# Mutations in a minibinder against a Niallia DUF1798 domain-containing protein

Target sequence: MNEKVILINQLKENTKMLIEATEYLMDTFIKVKASGKGEDFYEVVVPFANKVKKINEDWKVSAINWVVANKPEYLYAAQIQSASDHLEIISVSAFYPDTSKKRFMDAIKSVQYTLEVLLNQLSSIEKK

Starting binder sequence: SNISREFLRQIVKTPPAEYFLKIALYMFKEKLEDAEDDGDDEEIEEARELIEEAKELLKKVEQ

Structure prediction before any mutation:
């Protein structure tokens, strides 16, 4: 199997998994804010945050490499780094009711934008 | 608050502590900014104490 095709498919899958993670985090934030009650640190927060950490670390490296090599329009390495940093924070902060709505929404919307732009770029390649 | 201090206690017991401590530090700095915007001196002092505690714990873990 072509090594470049494998790497692009892995990047695409990780990008989709991170999009799904942001959807879960959005739903979680809304629920936690409304109830005023966070989730258990050991049973809920740690397992989820560690899962995101692993995907995010792999995603960041491959996404930056892809962006540097292909120089897509409207997507830069700095945006990938910023999205990765925000993913680390929101993967924890979503579970705490005292997290600022404005700050959380600004961060997650920025992450979702970067992920969606990258996925669209990767999906355009797959059209062939 | 009690939530933030309990968060720090839980982090210290949970590998990788450095990862979660850096996240906690970021979250406490956001609390400080909000407290400063609100002019809430009590929350400002609490946020500063949490930031310093997280920094001290981070130094111990990084050794």
């Amino acid at each position: 199997m072509n090594e470049k095709v494998i790497l692009i498919n892995q990047l695409k899958e990780n990008t989709k998994m991170l999009i799904e993670a942001t959807e879960y985090l959005m739903d979680t934030f809304i629920k936690v804010k409304a109830s005023g009650k966070g989730e258990d640190f050991y049973e809920v927060v740690v397992p989820f945050a560690n899962k995101v950490k692993k995907i995010n670390e792999d995603w960041k490296v491959s996404a930056i490499n892809w962006v540097v090599a292909n120089k897509p329009e409207y997507l830069y390495a700095a945006q990938i780094q910023s999205a990765s940093d925000h993913l680390e924070i929101i993967s924890v902060s979503a579970f705490y009711p005292d997290t600022s709505k404005k700050r959380f929404m600004d961060a997650i919307k920025s992450v979702q934008y970067t992920l969606e732009v990258l996925l669209n770029q990767l999906s355009s390649i797959e059209k062939k | 608050s009690n939530i933030s201090r309990e968060f720090l206690r839980q982090i210290v017991k949970t590998p990788p502590a450095e990862y979660f401590l850096k996240i906690a530090l970021y979250m406490f700095k956001e609390k400080l900014e909000d407290a400063e915007d609100d002019g809430d001196d009590e929350e400002i002092e609490e946020a500063r104490e949490l930031i310093e505690e997280a920094k001290e714990l981070l130094k111990k873990v990084e050794q």

All structures and outcomes here are computed predictions, unconfirmed by experiment.

## Round 1: histidine in place of Lys31

Binder Lys31 forms a salt bridge with target Asp98. Swapping in histidine is predicted to leave an about equally good binder, so the starting design remains the parent sequence. His31 makes no steady target contact, which suggests that the bridge contributes little.

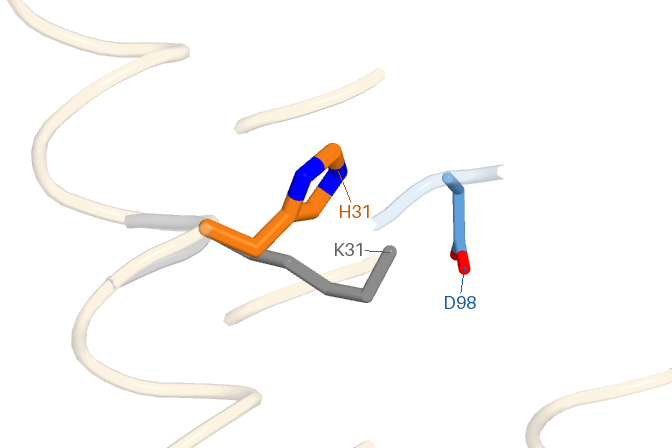
Histidine (orange) in place of binder Lys31 (gray), with target Asp98 (blue). Dashes in these pictures mark polar contacts in a single prediction; a bond that most other predictions lack is treated as absent in the text.

## Round 2: alanine in place of Glu30

Binder Glu30 rests against target Arg103. When alanine is modeled, the complex is about as stable, and the mutation is not kept. Ala30 still meets Arg103, so this contact apparently needs no negative charge.

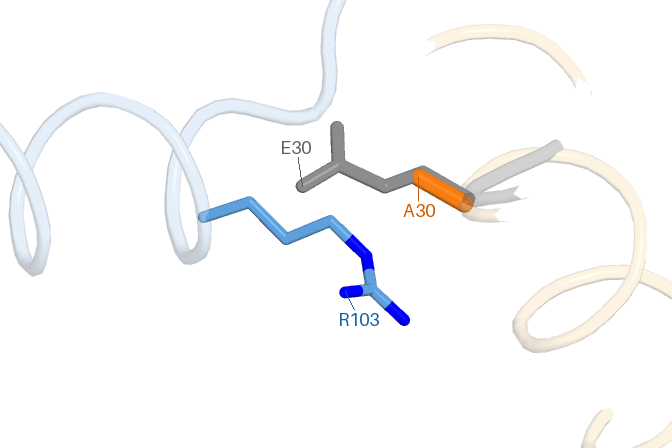
Alanine in place of Glu30, with target Arg103.

## Round 3: methionine in place of Phe7

Phe7, in the binder's first helix, contacts target Phe41, Val92 and Tyr96. The model estimates that methionine hardly changes binding, and the parent sequence stands. Met7 retains only Tyr96, while binder Gln10 gains a backbone hydrogen bond to target Tyr42, possibly offsetting the lost packing.

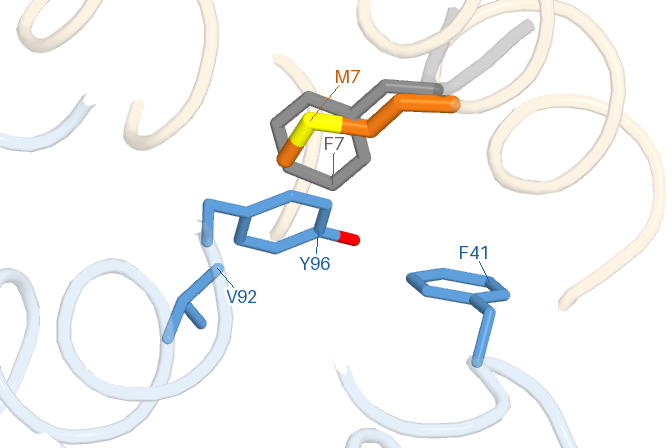
Methionine in place of Phe7, with target Phe41, Val92 and Tyr96.

## Round 4: mutating Gln10, Thr14, Pro16 and Lys31

The binder takes leucine in place of Gln10, tryptophan in place of Thr14, valine in place of Pro16 and arginine in place of Lys31. On the target, Gln10 touches Phe41 and Tyr42, Thr14 touches Phe41 and Val46, Pro16 meets Lys53, and Lys31 pairs with Asp98.

Relative to the parent sequence, the set is predicted to strongly disfavor complex formation and is dropped. Leu10 keeps both neighbors, Trp14 trades Phe41 for Tyr42, and Val16 and Arg31 lack steady contacts. Tryptophan may be too bulky for the binder's loop, but its effect is not isolated.

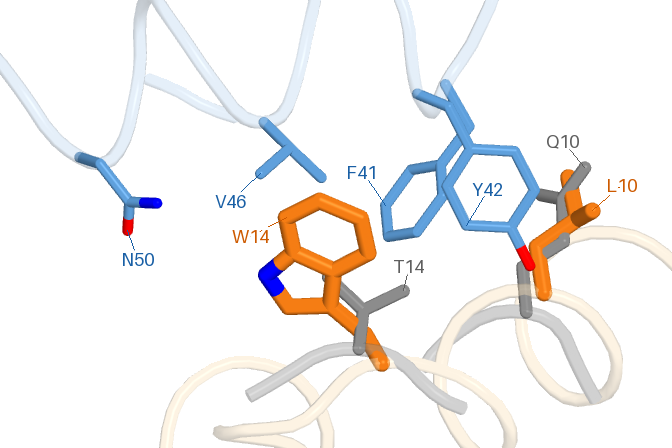
Tryptophan in place of Thr14 and leucine in place of Gln10, with target Phe41, Tyr42 and Val46.

## Round 5: mutating Thr14, Tyr19, Glu30 and Glu33

This round puts serine in place of Thr14, phenylalanine in place of Tyr19, glutamine in place of Glu30 and aspartate in place of Glu33. Tyr19 lies against target Lys53 and Glu88, and Glu33 forms a salt bridge with target Arg103.

The swaps are expected to leave a weaker binder and are discarded. Phe19 and Gln30 preserve their contacts, Ser14 exchanges target Val46 for Tyr42, and Asp33 only grazes Arg103. Aspartate may be too short to hold the bridge.

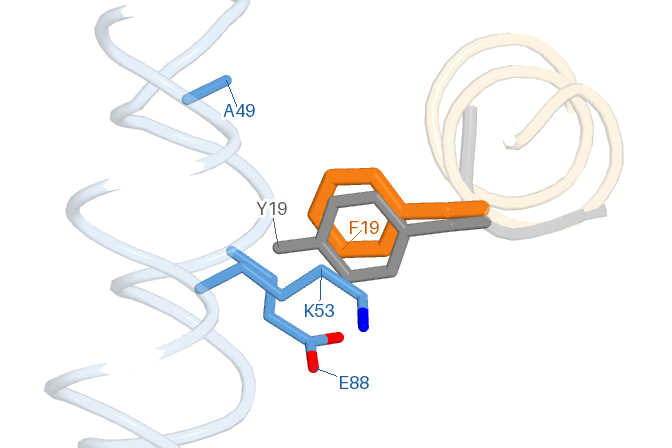
Phenylalanine in place of Tyr19, with target Ala49, Lys53 and Glu88.

## Round 6: mutating Gln10, Thr14, Tyr19 and Asp34

The variant has methionine in place of Gln10, phenylalanine in place of Thr14, lysine in place of Tyr19 and leucine in place of Asp34, another salt-bridge partner of target Arg103.

When these are modeled, the complex is greatly destabilized, and the parent sequence stays. No reliable binding geometry emerges. Repulsion between binder Lys19 and target Lys53 could contribute, as could losing the acid.

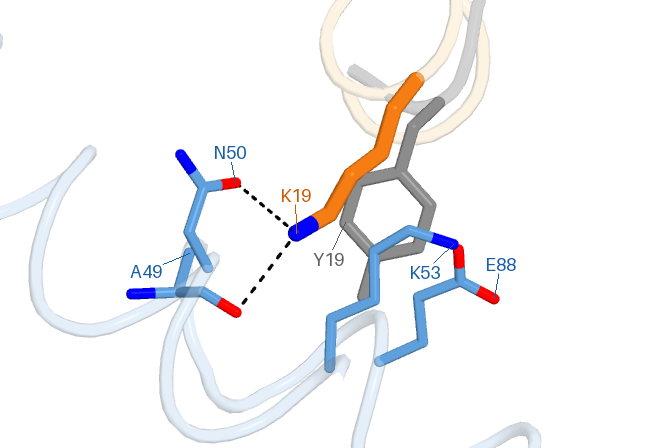
Lysine in place of Tyr19, with target Lys53 and Glu88.

## Round 7: mutating Phe7, Lys13, Met27 and Glu33

The mutations are tyrosine in place of Phe7, phenylalanine in place of Lys13, glutamate in place of Met27 and threonine in place of Glu33. Lys13 brushes target Tyr42, and Met27 sits against target Ser93.

The model estimates sharply diminished binding, and the set is dropped. The binder cannot be placed with confidence. A charge at a packing position and removal of an Arg103 partner are plausible costs.

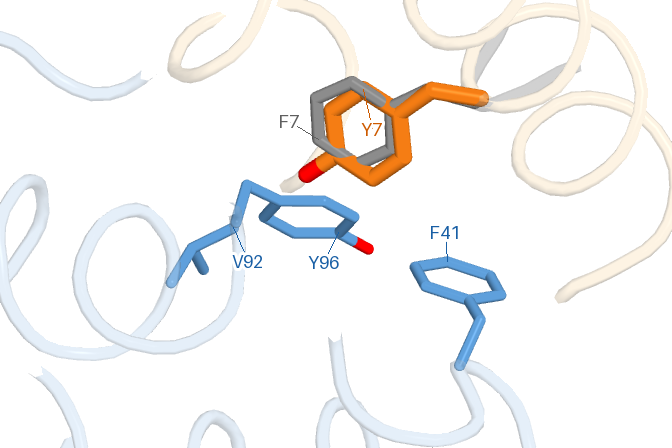
Tyrosine in place of Phe7, with target Phe41, Val92 and Tyr96.

## Round 8: histidine in place of Tyr26

Tyr26, in the binder's second helix, leans on target Ile89. In the prediction, histidine seems to leave complex formation essentially unaffected, and it is not adopted. His26 maintains the contact, so a smaller ring appears sufficient.

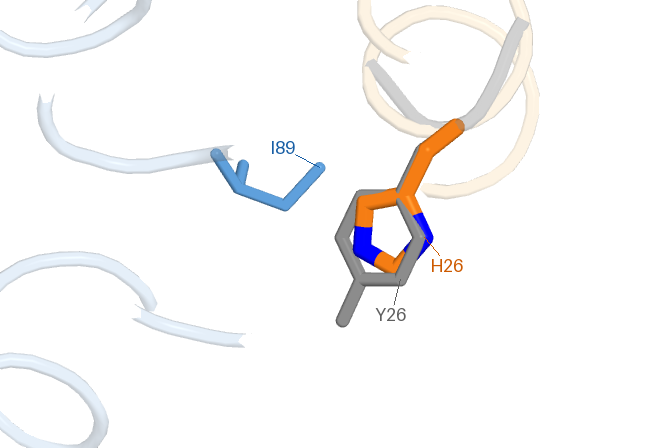
Histidine in place of Tyr26, with target Ile89.

## Round 9: tyrosine in place of Ile3

Ile3, early in the binder's first helix, touches target Tyr96. Swapping in tyrosine is predicted to give a comparable binder, leaving the parent sequence unchanged. Tyr3 keeps Tyr96, reaches target Pro97 and hydrogen-bonds to the backbone of target Gly36. The contacts do not explain the lack of gain.

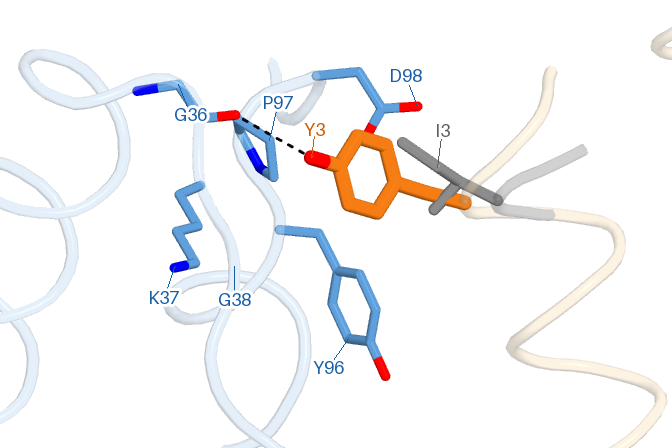
Tyrosine in place of Ile3, with target Gly36, Tyr96 and Pro97.

## Round 10: mutating Thr14, Tyr19, Phe20 and Lys31

The binder receives methionine in place of Thr14, glutamate in place of Tyr19, serine in place of Phe20 and asparagine in place of Lys31. Phe20 covers target Val46, Ala49 and Val92.

The modeled complex is severely destabilized, and the set is discarded. Its geometry is uncertain, but serine probably cannot cover that nonpolar patch, and binder Glu19 may repel target Glu88.

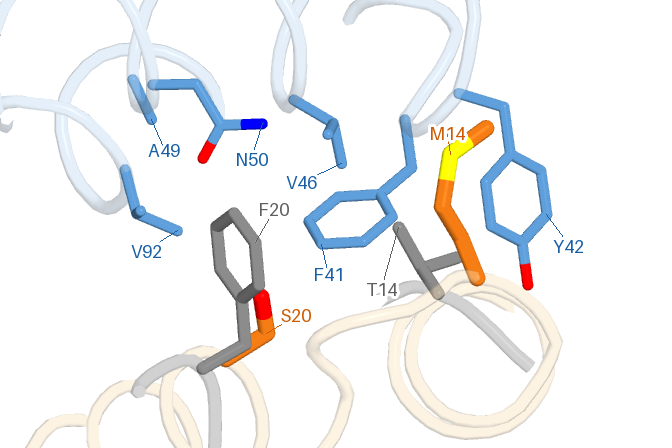
Methionine in place of Thr14 and serine in place of Phe20, with target Phe41, Val46, Ala49 and Val92.

## Round 11: mutating Ile11, Tyr26, Glu30 and Asp34

This round puts tryptophan in place of Ile11, histidine in place of Tyr26, arginine in place of Glu30 and tyrosine in place of Asp34. Ile11 contacts target Phe41, and both acids meet target Arg103.

The model estimates greatly diminished binding, so the parent sequence stands. No dependable arrangement is found. Since His26 is tolerated alone, crowding at Phe41 or a more positive surface facing Arg103 is a likelier cause.

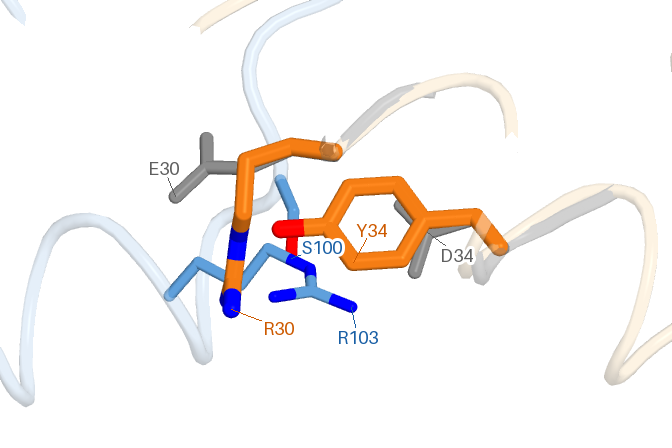
Tyrosine in place of Asp34 and arginine in place of Glu30, overlaid on the parent's pose, with target Ser100 and Arg103.

## Round 12: mutating Glu30, Lys31, Glu56 and Glu62

The variant has alanine in place of Glu30, histidine in place of Lys31, arginine in place of Glu56 and glutamine in place of Glu62. Glu30 and Lys31 meet target Arg103 and Asp98, respectively; the other two, in the third helix, have no steady target contact.

Relative to the parent sequence, the set is predicted to favor complex formation, and all four mutations carry forward. Ala30 stays against Arg103, His31 skims Asp98, and Arg56 and Gln62 remain off the interface. These contacts do not explain the gain. With the first two mutations neutral individually, altered overall charge or helix stability may matter.

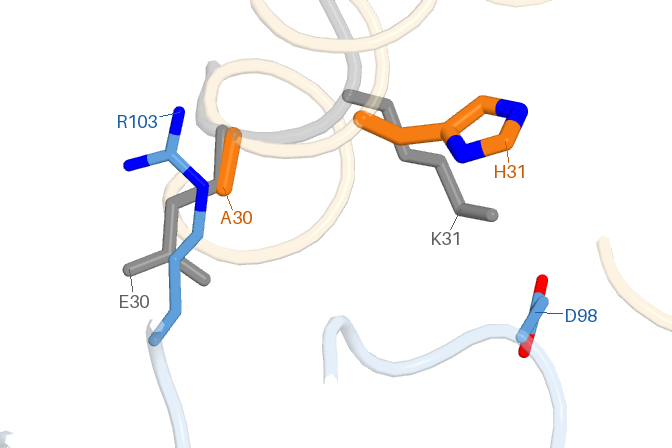
Alanine in place of Glu30 and histidine in place of Lys31, with target Asp98 and Arg103.

## Round 13: tryptophan in place of Gln10

In the new parent sequence, Gln10 lies against target Phe41 and Tyr42. Swapping in tryptophan is expected to leave a much weaker binder, and it is rejected. Trp10 holds only Phe41, although binder Phe20 gains target Asn50. The large ring may fit poorly beside the aromatic pair.

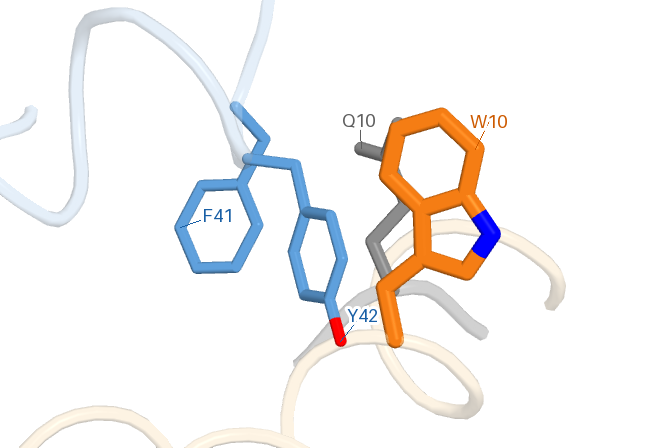
Tryptophan in place of Gln10, with target Phe41 and Tyr42.

## Round 14: mutating Ser4, Thr14, Met27 and Ala30

The mutations are asparagine in place of Ser4, leucine in place of Thr14, phenylalanine in place of Met27 and glycine in place of Ala30. Ser4 grazes target Asp98, while Met27 and Ala30 meet target Ser93 and Arg103.

When these are modeled, the complex is strongly destabilized, and none is kept. Yet Leu14 touches target Phe41, Tyr42 and Val46, Phe27 adds target Thr99, and Gly30 makes a backbone hydrogen bond to Arg103. The contacts leave the loss unexplained, though glycine may loosen the second helix.

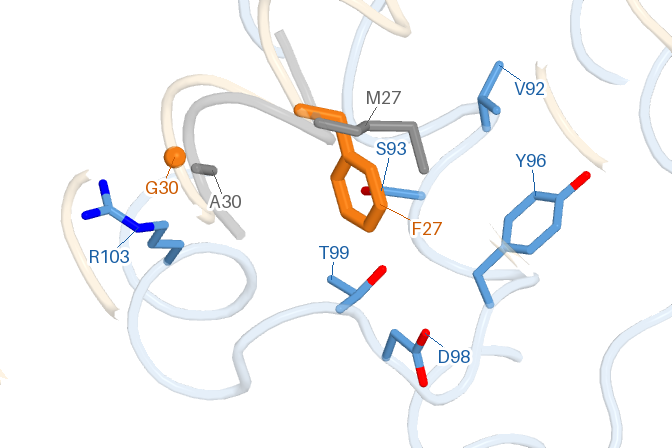
Phenylalanine in place of Met27 and glycine in place of Ala30, with target Ser93, Thr99 and Arg103.

## Round 15: isoleucine in place of Gln10

Binder Gln10 spans target Phe41 and Tyr42. The model estimates that isoleucine diminishes binding, so glutamine stays. Like tryptophan, Ile10 loses Tyr42; binder Phe7 also loses target Val92, while binder Phe20 gains Phe41. A longer, flexible side chain probably reaches both rings more easily.

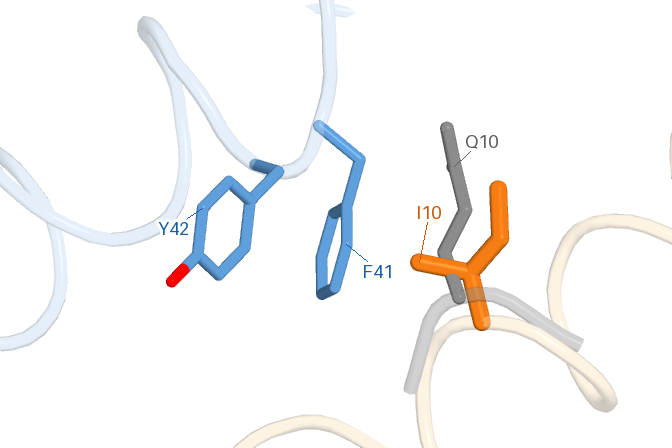
Isoleucine in place of Gln10, with target Phe41 and Tyr42.

## Round 16: asparagine in place of Pro16

In the parent sequence, loop residue Pro16 only brushes target Asn50 and Lys53. Asparagine is predicted to favor complex formation and is kept. Asn16 hydrogen-bonds to Asn50, which proline's side chain cannot do, and this likely explains the gain. Binder Thr14 loses target Val46, and binder Gln10 gains a backbone hydrogen bond to target Tyr42, though that bond also appears in variants that do not improve.

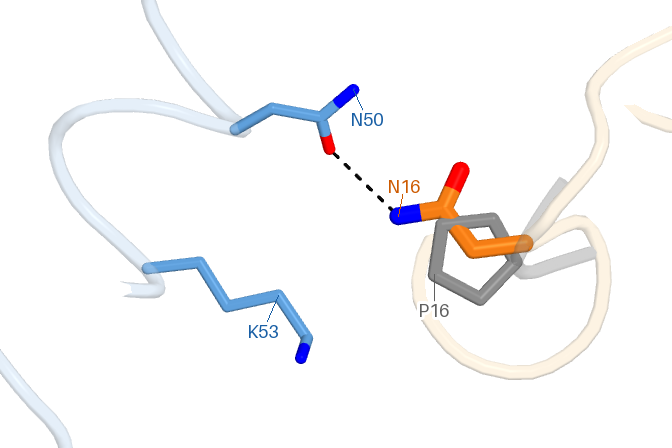
Asparagine in place of Pro16, with target Asn50 and Lys53.

## Final design and what the predictions favor

The best design carries Asn16, Ala30, His31, Arg56 and Gln62. It has a confidently modeled interface and is predicted to bind better than the start.

Final sequence: SNISREFLRQIVKTPNAEYFLKIALYMFKAHLEDAEDDGDDEEIEEARELIEEAKRLLKKVQQ

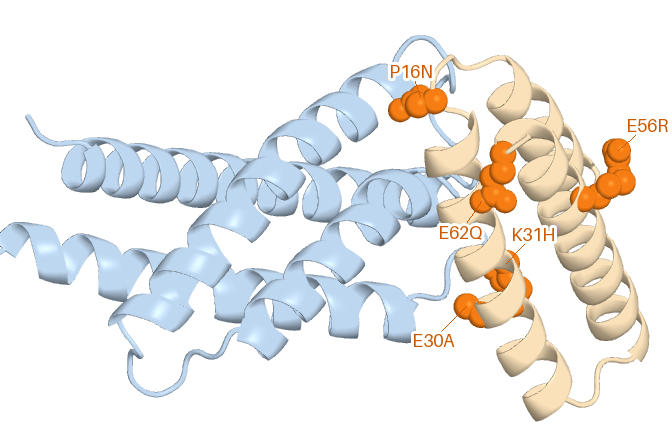
The final complex, with the target pale blue, the binder pale orange and mutated side chains as orange spheres.

The predictions favor nonpolar binder residues at 3, 7, 11, 20 and 23, covering target Phe41, Val46, Ile89, Val92 and Tyr96, flanked by rings at 19 and 26 and methionine at 27. They also favor glutamine at 10 against target Phe41 and Tyr42, asparagine at 16 for target Asn50, and acids at 33 and 34 that reach target Arg103. Positions 30 and 31 need no charge.

They disfavor tryptophan or isoleucine at 10. On the weaker evidence of combined mutations, they also discourage bulk at 14, charges at 19 or 27, serine at 20, glycine or arginine at 30, and loss of the salt bridges to Arg103.